User: The target is an HTH dtxR-type domain-containing protein.

Target sequence: MADAQKPLTPSAIKYLLTLLELCQKDAGARCMDIAEQLRVTKPSVHSMIENLCAAGLAEKKKYGTVFLTPEGRMQAERYAVCCSLLRGRMQQTLGLNEEDARSAACAVLAQLPDAVPQMMERLSRGY

Starting minibinder: SEEEEEEKKKKRKLLKMMRKRLLAFVREADEEEGEEEGDSEAARRKRKLMKMFLKLLLKVLFGEEDVDEIMKELEALEELAA

Predicted starting complex, target first:
């Protein structure tokens, strides 16, 4: 049962996905790396990271290195699967370029967080 | 066949309409990011209509839906937005 009582914004989803990419192999993500990849200011990164920490999705460690919590990683992985599928359909069916499809997928997931995973389960072959 | 060609034309028109609206939605979402949305009647109605559009979009992206029915539902959404 999903316990996400507060919907994530498109920005929060982008941050989770970015953290999932940057935190590979337990290296963690530095705020400067997040800011560079998302092309936002460091104050904006600090603000969002504090929000994610308050939500239990991320944690800060020494030198400002950011890690996903187990819950944060689980959610980031679920969004990554949903985003990849939705992004592909947007490119194939609507002809969106990769950048627009990525942004649109995040925006749709933020507004309808449960609908896409349900459709993906319908498309699944196994249990 | 002639029926298959007409159906393809309808679907292309629907997809173009959907693409245009989706890109507008993305632009608005980016502009509103980082702002607290008000609790006005207009803001709540706008969010509701947007969610209805997004659900139709998902039907088109993942389902084999009746193009005529989807077009009718889009027209109804536009009337509600007026």
């Amino acid at each position: 049962m999903a316990d996400a009582q507060k919907p994530l914004t498109p920005s929060a989803i982008k941050y989770l996905l970015t953290l999932l990419e940057l935190c590979q192999k337990d290296a963690g993500a530095r705020c400067m790396d997040i800011a560079e990849q998302l092309r936002v200011t460091k104050p904006s990164v600090h603000s969002m990271i504090e929000n994610l920490c308050a939500a239990g999705l991320a944690e800060k460690k020494k030198y400002g290195t950011v890690f996903l919590t187990p819950e944060g990683r689980m959610q980031a992985e679920r969004y990554a699967v949903c985003c990849s599928l939705l992004r592909g359909r947007m490119q194939q069916t609507l002809g969106l370029n990769e950048e627009d499809a990525r942004s649109a997928a995040c925006a749709v997931l933020a507004q309808l967080p449960d609908a896409v995973p349900q459709m993906m389960e319908r498309l699944s072959r196994g249990y | 066949s002639e029926e298959e060609e007409e159906e393809k034309k309808k679907k292309r028109k629907l997809l173009k309409m959907m693409r245009k609206r989706l890109l507008a939605f993305v632009r608005e979402a980016d502009e509103e990011e980082g702002e607290e949305e008000g609790d006005s009647e207009a803001a709540r109605r706008k969010r509701k209509l947007m969610k209805m559009f997004l659900k139709l979009l998902l039907k088109v992206l993942f389902g084999e839906e009746d193009v005529d029915e989807i077009m009718k539902e889009l027209e109804a959404l536009e009337e509600l937005a007026a």

All structures and binding effects here are computational predictions, with no experimental measurements behind them.

What does R19Q+E33R do to the starting design, our first template?

Advisor: Predicted binding stays about the same, so the template is kept. Binder Gln19 packs against target Leu96, as arginine does, and adds a hydrogen bond to the target's Leu94 backbone. Binder Arg33 gives up glutamate's hydrogen bonds to target Ser11 and sits near the like-charged target Lys14. Gain and loss may cancel, or both may be minor.

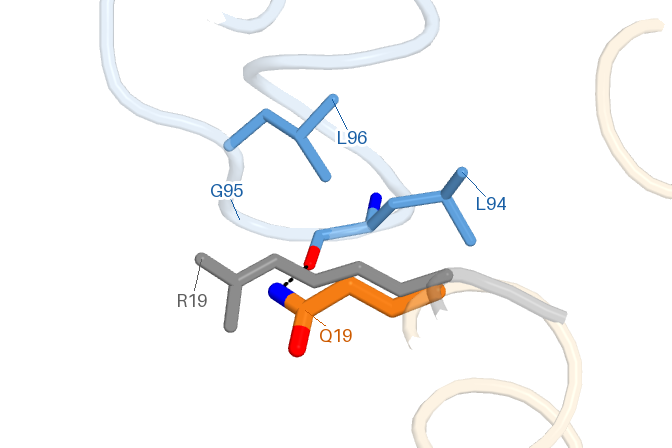
R19Q beside target Leu94, Gly95 and Leu96, with the old side chain gray, the new one orange and the target's residues blue. Each close-up shows one of several predicted models, with close polar atoms joined by dashes; a bond that most other predictions lack is treated as absent in the text.

User: How about R19V+L22M+K55Y?

Advisor: This candidate is predicted to weaken binding sharply and is dropped. In the template, binder Arg19 rests on target Leu96, binder Leu22 on target Met90 and Ala104, and binder Lys55 on target Leu112. The candidate has no reliable bound structure, so its contacts cannot explain the loss.

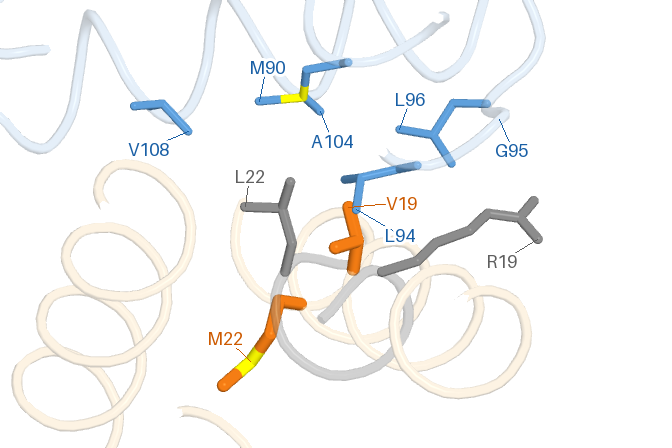
R19V and L22M with target Met90, Leu94, Leu96, Ala104 and Val108.

User: And R19V+L54Y?

Advisor: The modelled interaction again gets much weaker, with no dependable placement on the target. Binder Leu54 normally fits against target Val108, Gln111 and Leu112, where tyrosine may be too bulky. However, R19V is common to this candidate and the previous one, and could also be responsible.

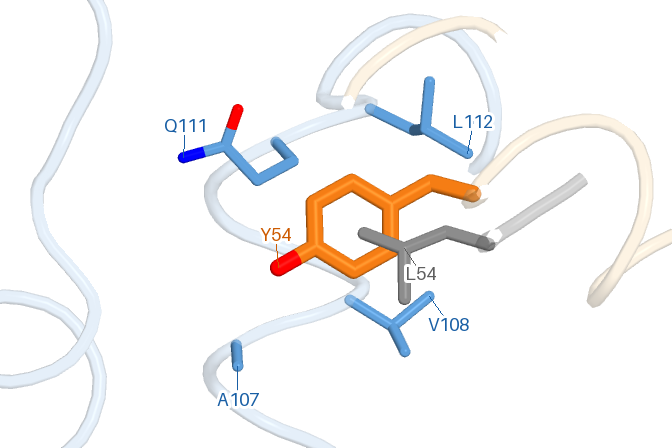
L54Y with target Ala107, Val108, Gln111 and Leu112.

User: What happens with L15W+L54R?

Advisor: Predicted binding weakens greatly. Binder Trp15 keeps leucine's contacts with target Thr93 and Leu94. Binder Arg54 leaves target Val108 and Gln111 and forms a salt bridge with target Asp114, while the binder's Lys51 and Lys55 lose target Leu112. The new charge pair seems a poor trade for that packing.

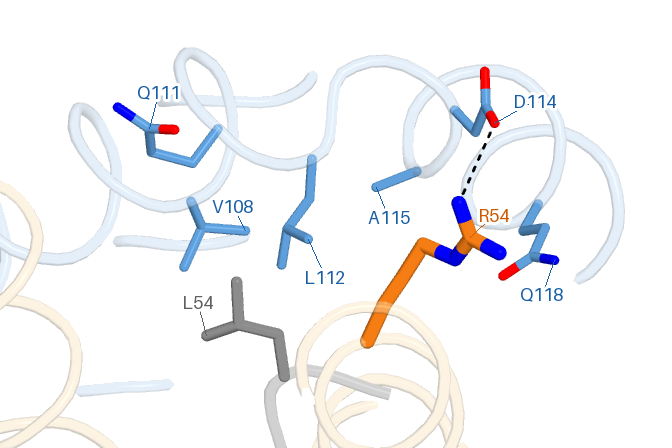
L54R with target Val108, Gln111, Leu112 and Asp114.

User: What about L22Y+K51E?

Advisor: The pair is predicted to weaken binding. Binder Tyr22 trades target Met90 for Leu96 and hydrogen-bonds to the target backbone at Asp100 and Ala104, while binder Glu51 stays on target Leu112. Binder Phe25, though, loses target Ala107, Val108 and Gln111. The larger ring at 22 may be displacing a useful neighbor.

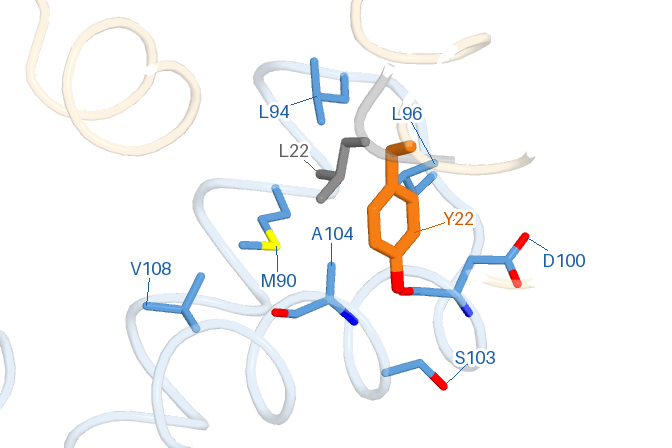
L22Y with target Met90, Leu96, Asp100 and Ala104.

User: Does R19K+K51Q make a difference?

Advisor: The modelled interaction is essentially unchanged, and the template stays. Binder Lys19 retains target Leu96 and also reaches Leu94. Binder Gln51 retains target Leu112 and hydrogen-bonds to the target's Gln111 backbone. Both positions seem to accept another long, polar side chain.

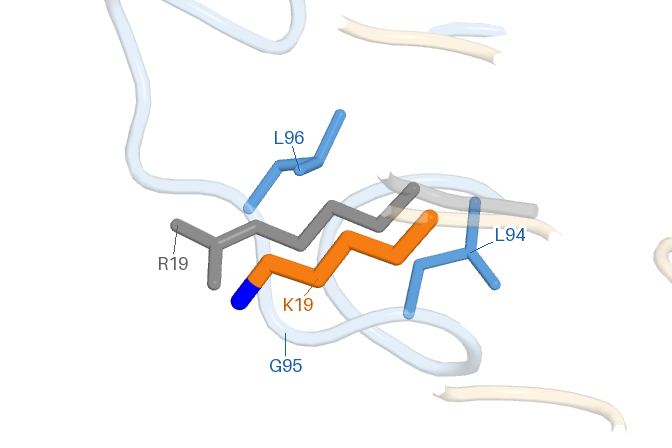
R19K with target Leu94, Gly95 and Leu96.

User: What comes of R19M+K51W?

Advisor: Binding is predicted to become far weaker. The template's Arg19 and Lys51 lie on target Leu96 and Leu112, so hydrophobic replacements might look suitable. Yet no trustworthy bound arrangement emerges, and the loss cannot be traced to either mutation.

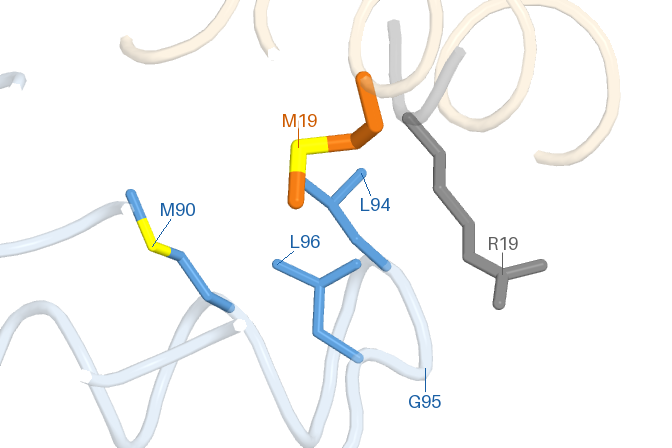
R19M laid onto the template's pose, with target Met90, Leu94, Gly95 and Leu96.

User: How does L15W+E33Y fare?

Advisor: Predicted binding holds about level, leaving the template in place. Binder Trp15 still covers target Thr93 and Leu94. Binder Tyr33 loses target Ser11 and finds no lasting partner, and binder Leu54 slips off target Val108. Since tryptophan is tolerated here, L54R becomes the likelier cause of the L15W+L54R loss.

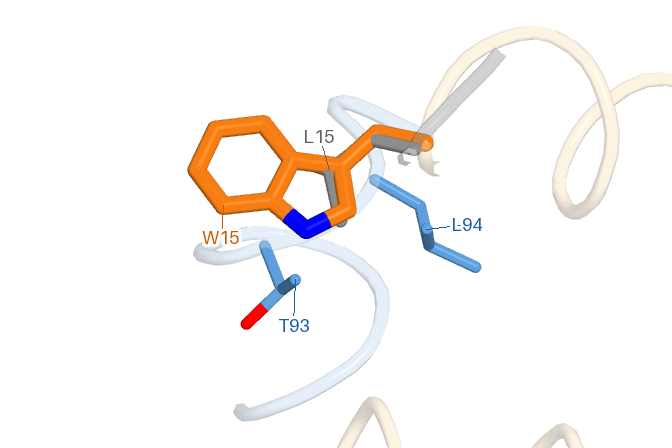
L15W with target Thr93 and Leu94.

User: And R19K+E33I+K51N?

Advisor: There is no appreciable change in predicted binding, and nothing is carried forward. Binder Lys19 keeps target Leu96, and binder Asn51 keeps target Leu112 while hydrogen-bonding to Gln111. Binder Ile33 only grazes target Ser11 and Lys14, again suggesting that this template depends little on its loop glutamate.

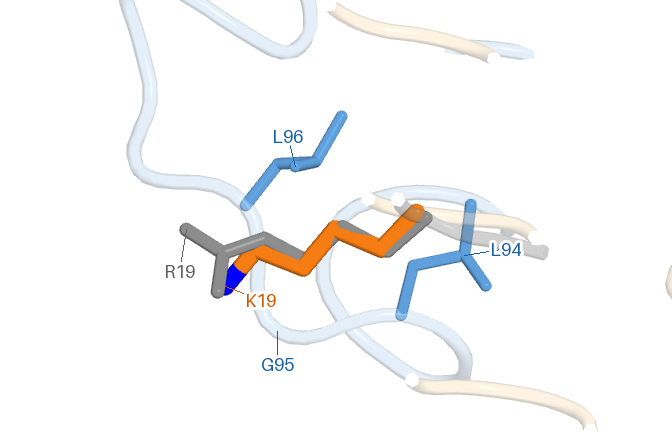
R19K with target Leu94, Gly95 and Leu96.

User: What does L15G+F25H+L57A do?

Advisor: The modelled interaction gets weaker. Binder Gly15 has no side chain to cover target Thr93 and only brushes Leu94. Binder His25 fails to hold phenylalanine's place on target Ala107, Val108 and Gln111, and binder Ala57 loses leucine's light contacts. Each mutation removes hydrophobic surface, a plausible shared cause.

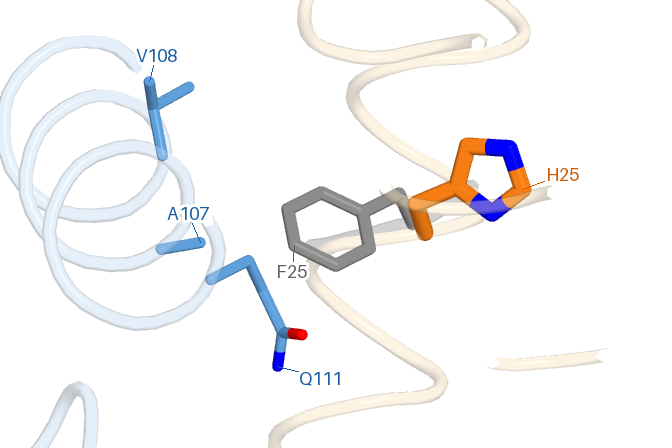
F25H with target Ala107, Val108 and Gln111.

User: What is the result of L22F+K55W?

Advisor: It is predicted to weaken binding. Binder Phe22 extends beyond target Met90 and Ala104 to Leu94, Leu96 and Val108, and binder Trp55 spreads from target Leu112 to Asp114, Ala115 and Gln118. Meanwhile binder Leu15 loses target Leu94, and binder Phe25 loses target Val108. As with tyrosine, a ring at 22 may gain contacts at its neighbors' expense.

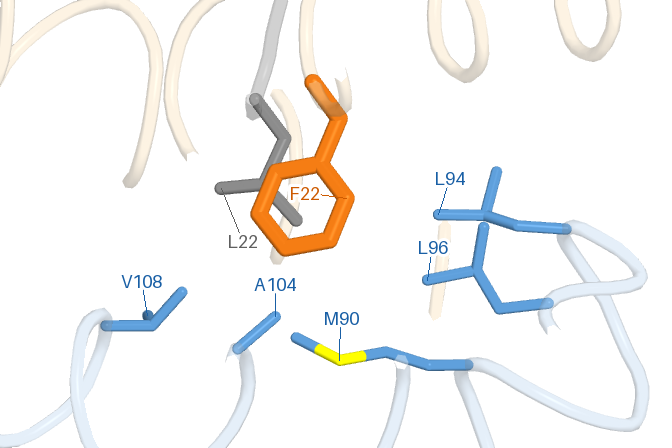
L22F with target Met90, Leu94, Leu96, Ala104 and Val108.

User: How about K16R+V26T?

Advisor: The modelled interaction is about as strong as before, so the template stands. Binder position 16 makes no sustained target contact with either side chain. Binder Thr26, similar in shape to valine, sits on the same target Ser103 and Ala104, though binder Leu54 loses target Val108.

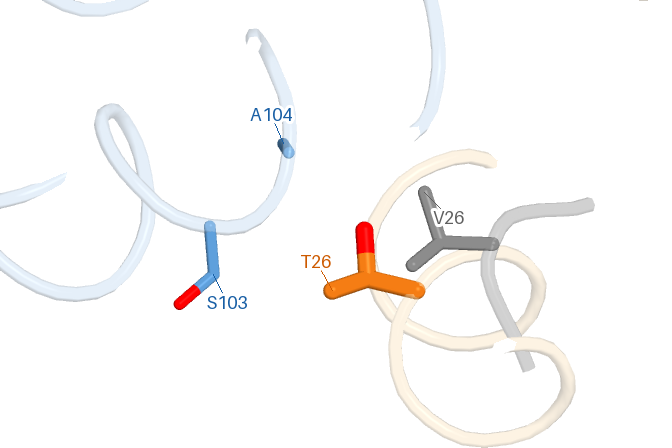
V26T with target Ser103 and Ala104.

User: And R19F+L57R?

Advisor: Predicted binding falls steeply, and no credible complex is obtained. Binder Leu57 lightly touches target Met90, Leu94 and Val108, a greasy setting that probably suits a charge poorly. But every candidate with a hydrophobic replacement for binder Arg19 has also fared badly, so either mutation could matter.

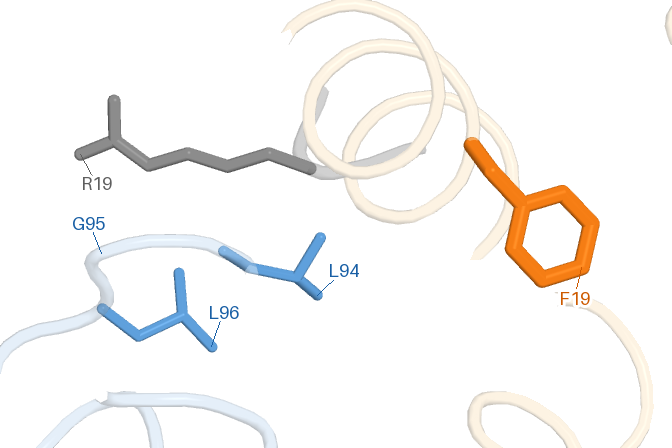
R19F laid onto the template's pose, with target Leu94, Gly95 and Leu96.

User: What happens with L23F+F25G?

Advisor: The modelled interaction gets much weaker. Binder Phe23 preserves leucine's contacts with target Leu96 and Asp100, whereas binder Gly25 abandons target Ala107, Val108 and Gln111. Losing the ring at 25 is the likelier cause, and glycine may also loosen the binder's first helix.

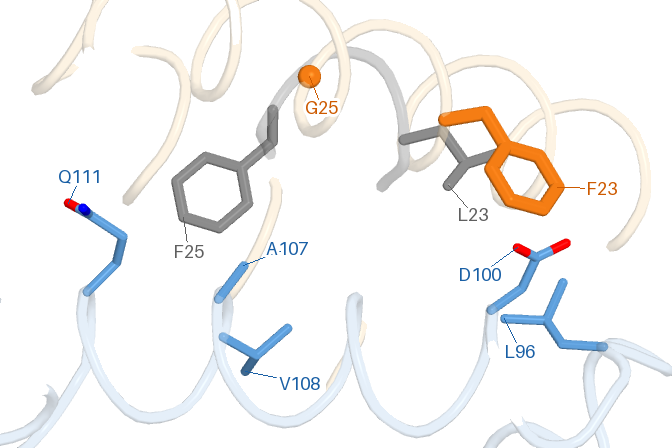
L23F and F25G with target Leu96, Asp100, Ala107, Val108 and Gln111.

User: What about D30E+L54V?

Advisor: This candidate is predicted to strengthen binding and becomes the template. Binder Glu30 keeps the salt bridge to target Lys14, and binder Val54 keeps target Val108, Gln111 and Leu112. Binder Glu33 gains packing and a hydrogen bond with target Thr9. A longer acid and a smaller hydrophobic residue may let the binder settle better, though their effects cannot be separated.

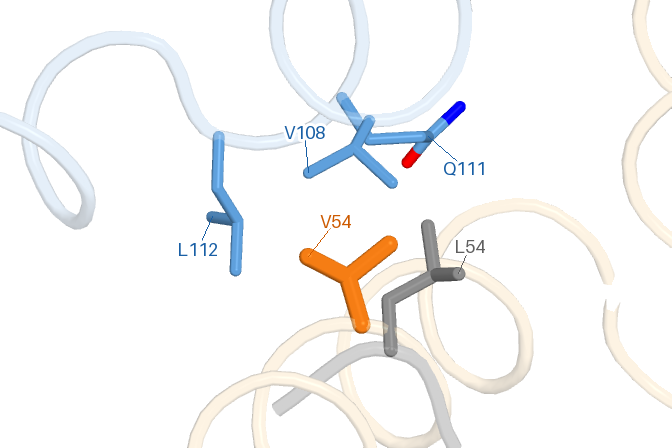
L54V with target Val108, Gln111 and Leu112.

User: What does V26T+A29V+K55R do on that template?

Advisor: The modelled interaction gets stronger, and these mutations are carried forward too. Where alanine only skims target Ala107, binder Val29 packs against target Pro10, Ala107 and Gln111. Binder Thr26 adds target Ala107, binder Arg55 stays on target Leu112, and binder Val54 loses target Gln111. Valine filling spare room at 29 is a plausible explanation, although no candidate isolates it.

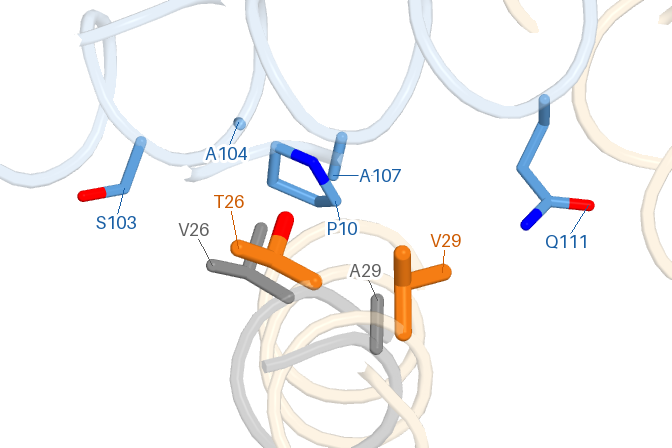
V26T and A29V with target Pro10, Ser103, Ala104, Ala107 and Gln111.

User: How does E33K+K51L+L61F compare?

Advisor: It is predicted to weaken binding and is set aside. Binder Lys33 loses glutamate's contacts with target Thr9, Pro10 and Ser11. Binder Leu51 stays on target Leu112, and binder Phe61 adds target Leu86, but the binder's Arg55 and Leu58 lose target Leu112 and Ala115. Glu33 may matter more now that it reaches Thr9, or the bulkier Phe61 may shift the second helix.

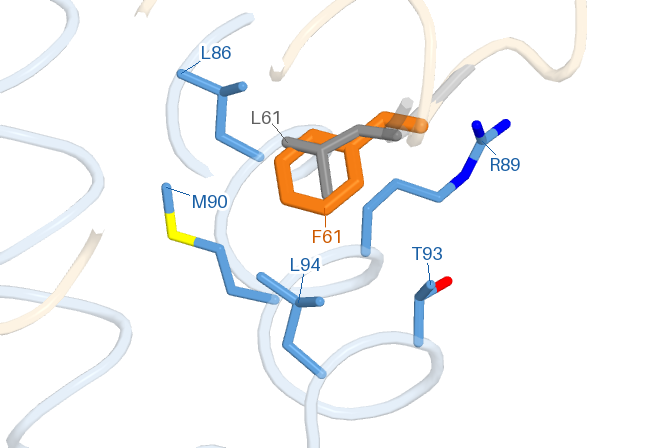
L61F with target Leu86, Arg89, Met90, Thr93 and Leu94.

User: And E30Q+M50V+E64D?

Advisor: The modelled interaction gets weaker, so the template is unchanged. Neutral Gln30 on the binder loses the salt bridge to target Lys14. Binder Glu33 takes it over but leaves target Thr9, and binder Val29 loses target Pro10. Binder Val50 keeps target Gln111 and position 64 stays out of steady contact, which points toward the missing charge at 30.

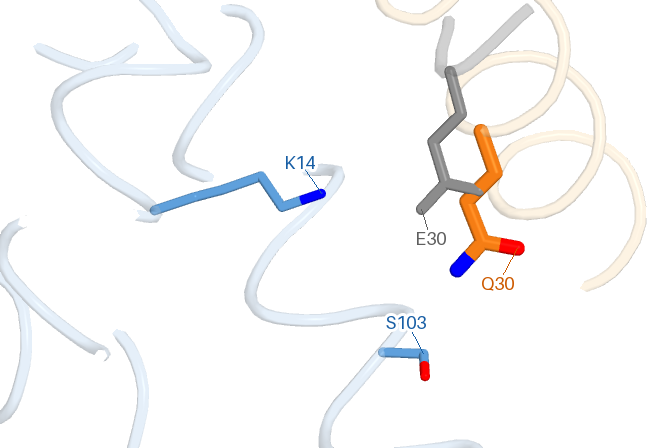
E30Q with target Lys14 and Ser103.

User: Which design comes out best?

Advisor: The one carrying V26T+A29V+D30E+L54V+K55R. It is predicted to bind far more strongly than the starting design, and its interface is modelled with confidence.

Final minibinder: SEEEEEEKKKKRKLLKMMRKRLLAFTREVEEEEGEEEGDSEAARRKRKLMKMFVRLLLKVLFGEEDVDEIMKELEALEELAA

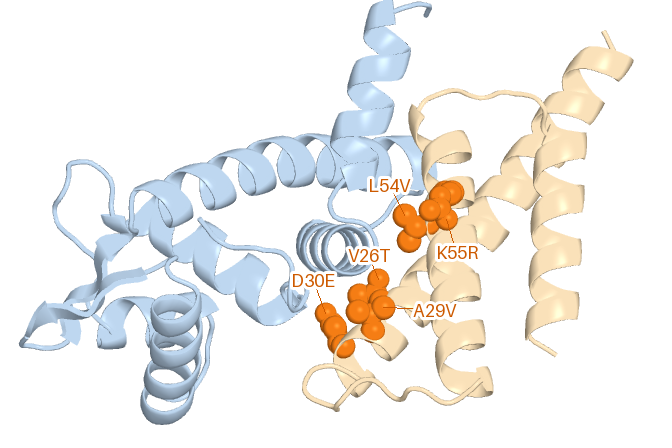
The final complex, with the target pale blue, the binder pale orange and the side chains that differ from the start as orange spheres.

User: What does this target want from a binder?

Advisor: The predictions favor well-fitted hydrophobic packing from two helices. On the binder's first helix, Leu15, Leu22 and Leu23 cover the target patch around Met90, Leu94 and Leu96, while Phe25, Thr26 and Val29 gather around target Ala107. On the second, a compact Val54 meets target Leu112, and Leu61 and Phe62 pack around target Arg89.

Around that core, they favor an acid at binder position 30 for target Lys14, Glu33 for target Thr9 and Ser11, and polar side chains at 19, 51 and 55.

They disfavor rings at binder position 22, losing the phenylalanine at 25, large or charged residues at 54, arginine at 57 and hydrophobic residues at 19, although each was tried only alongside other mutations. Extra contacts from a bigger side chain often come with weaker predicted binding when neighboring residues lose theirs.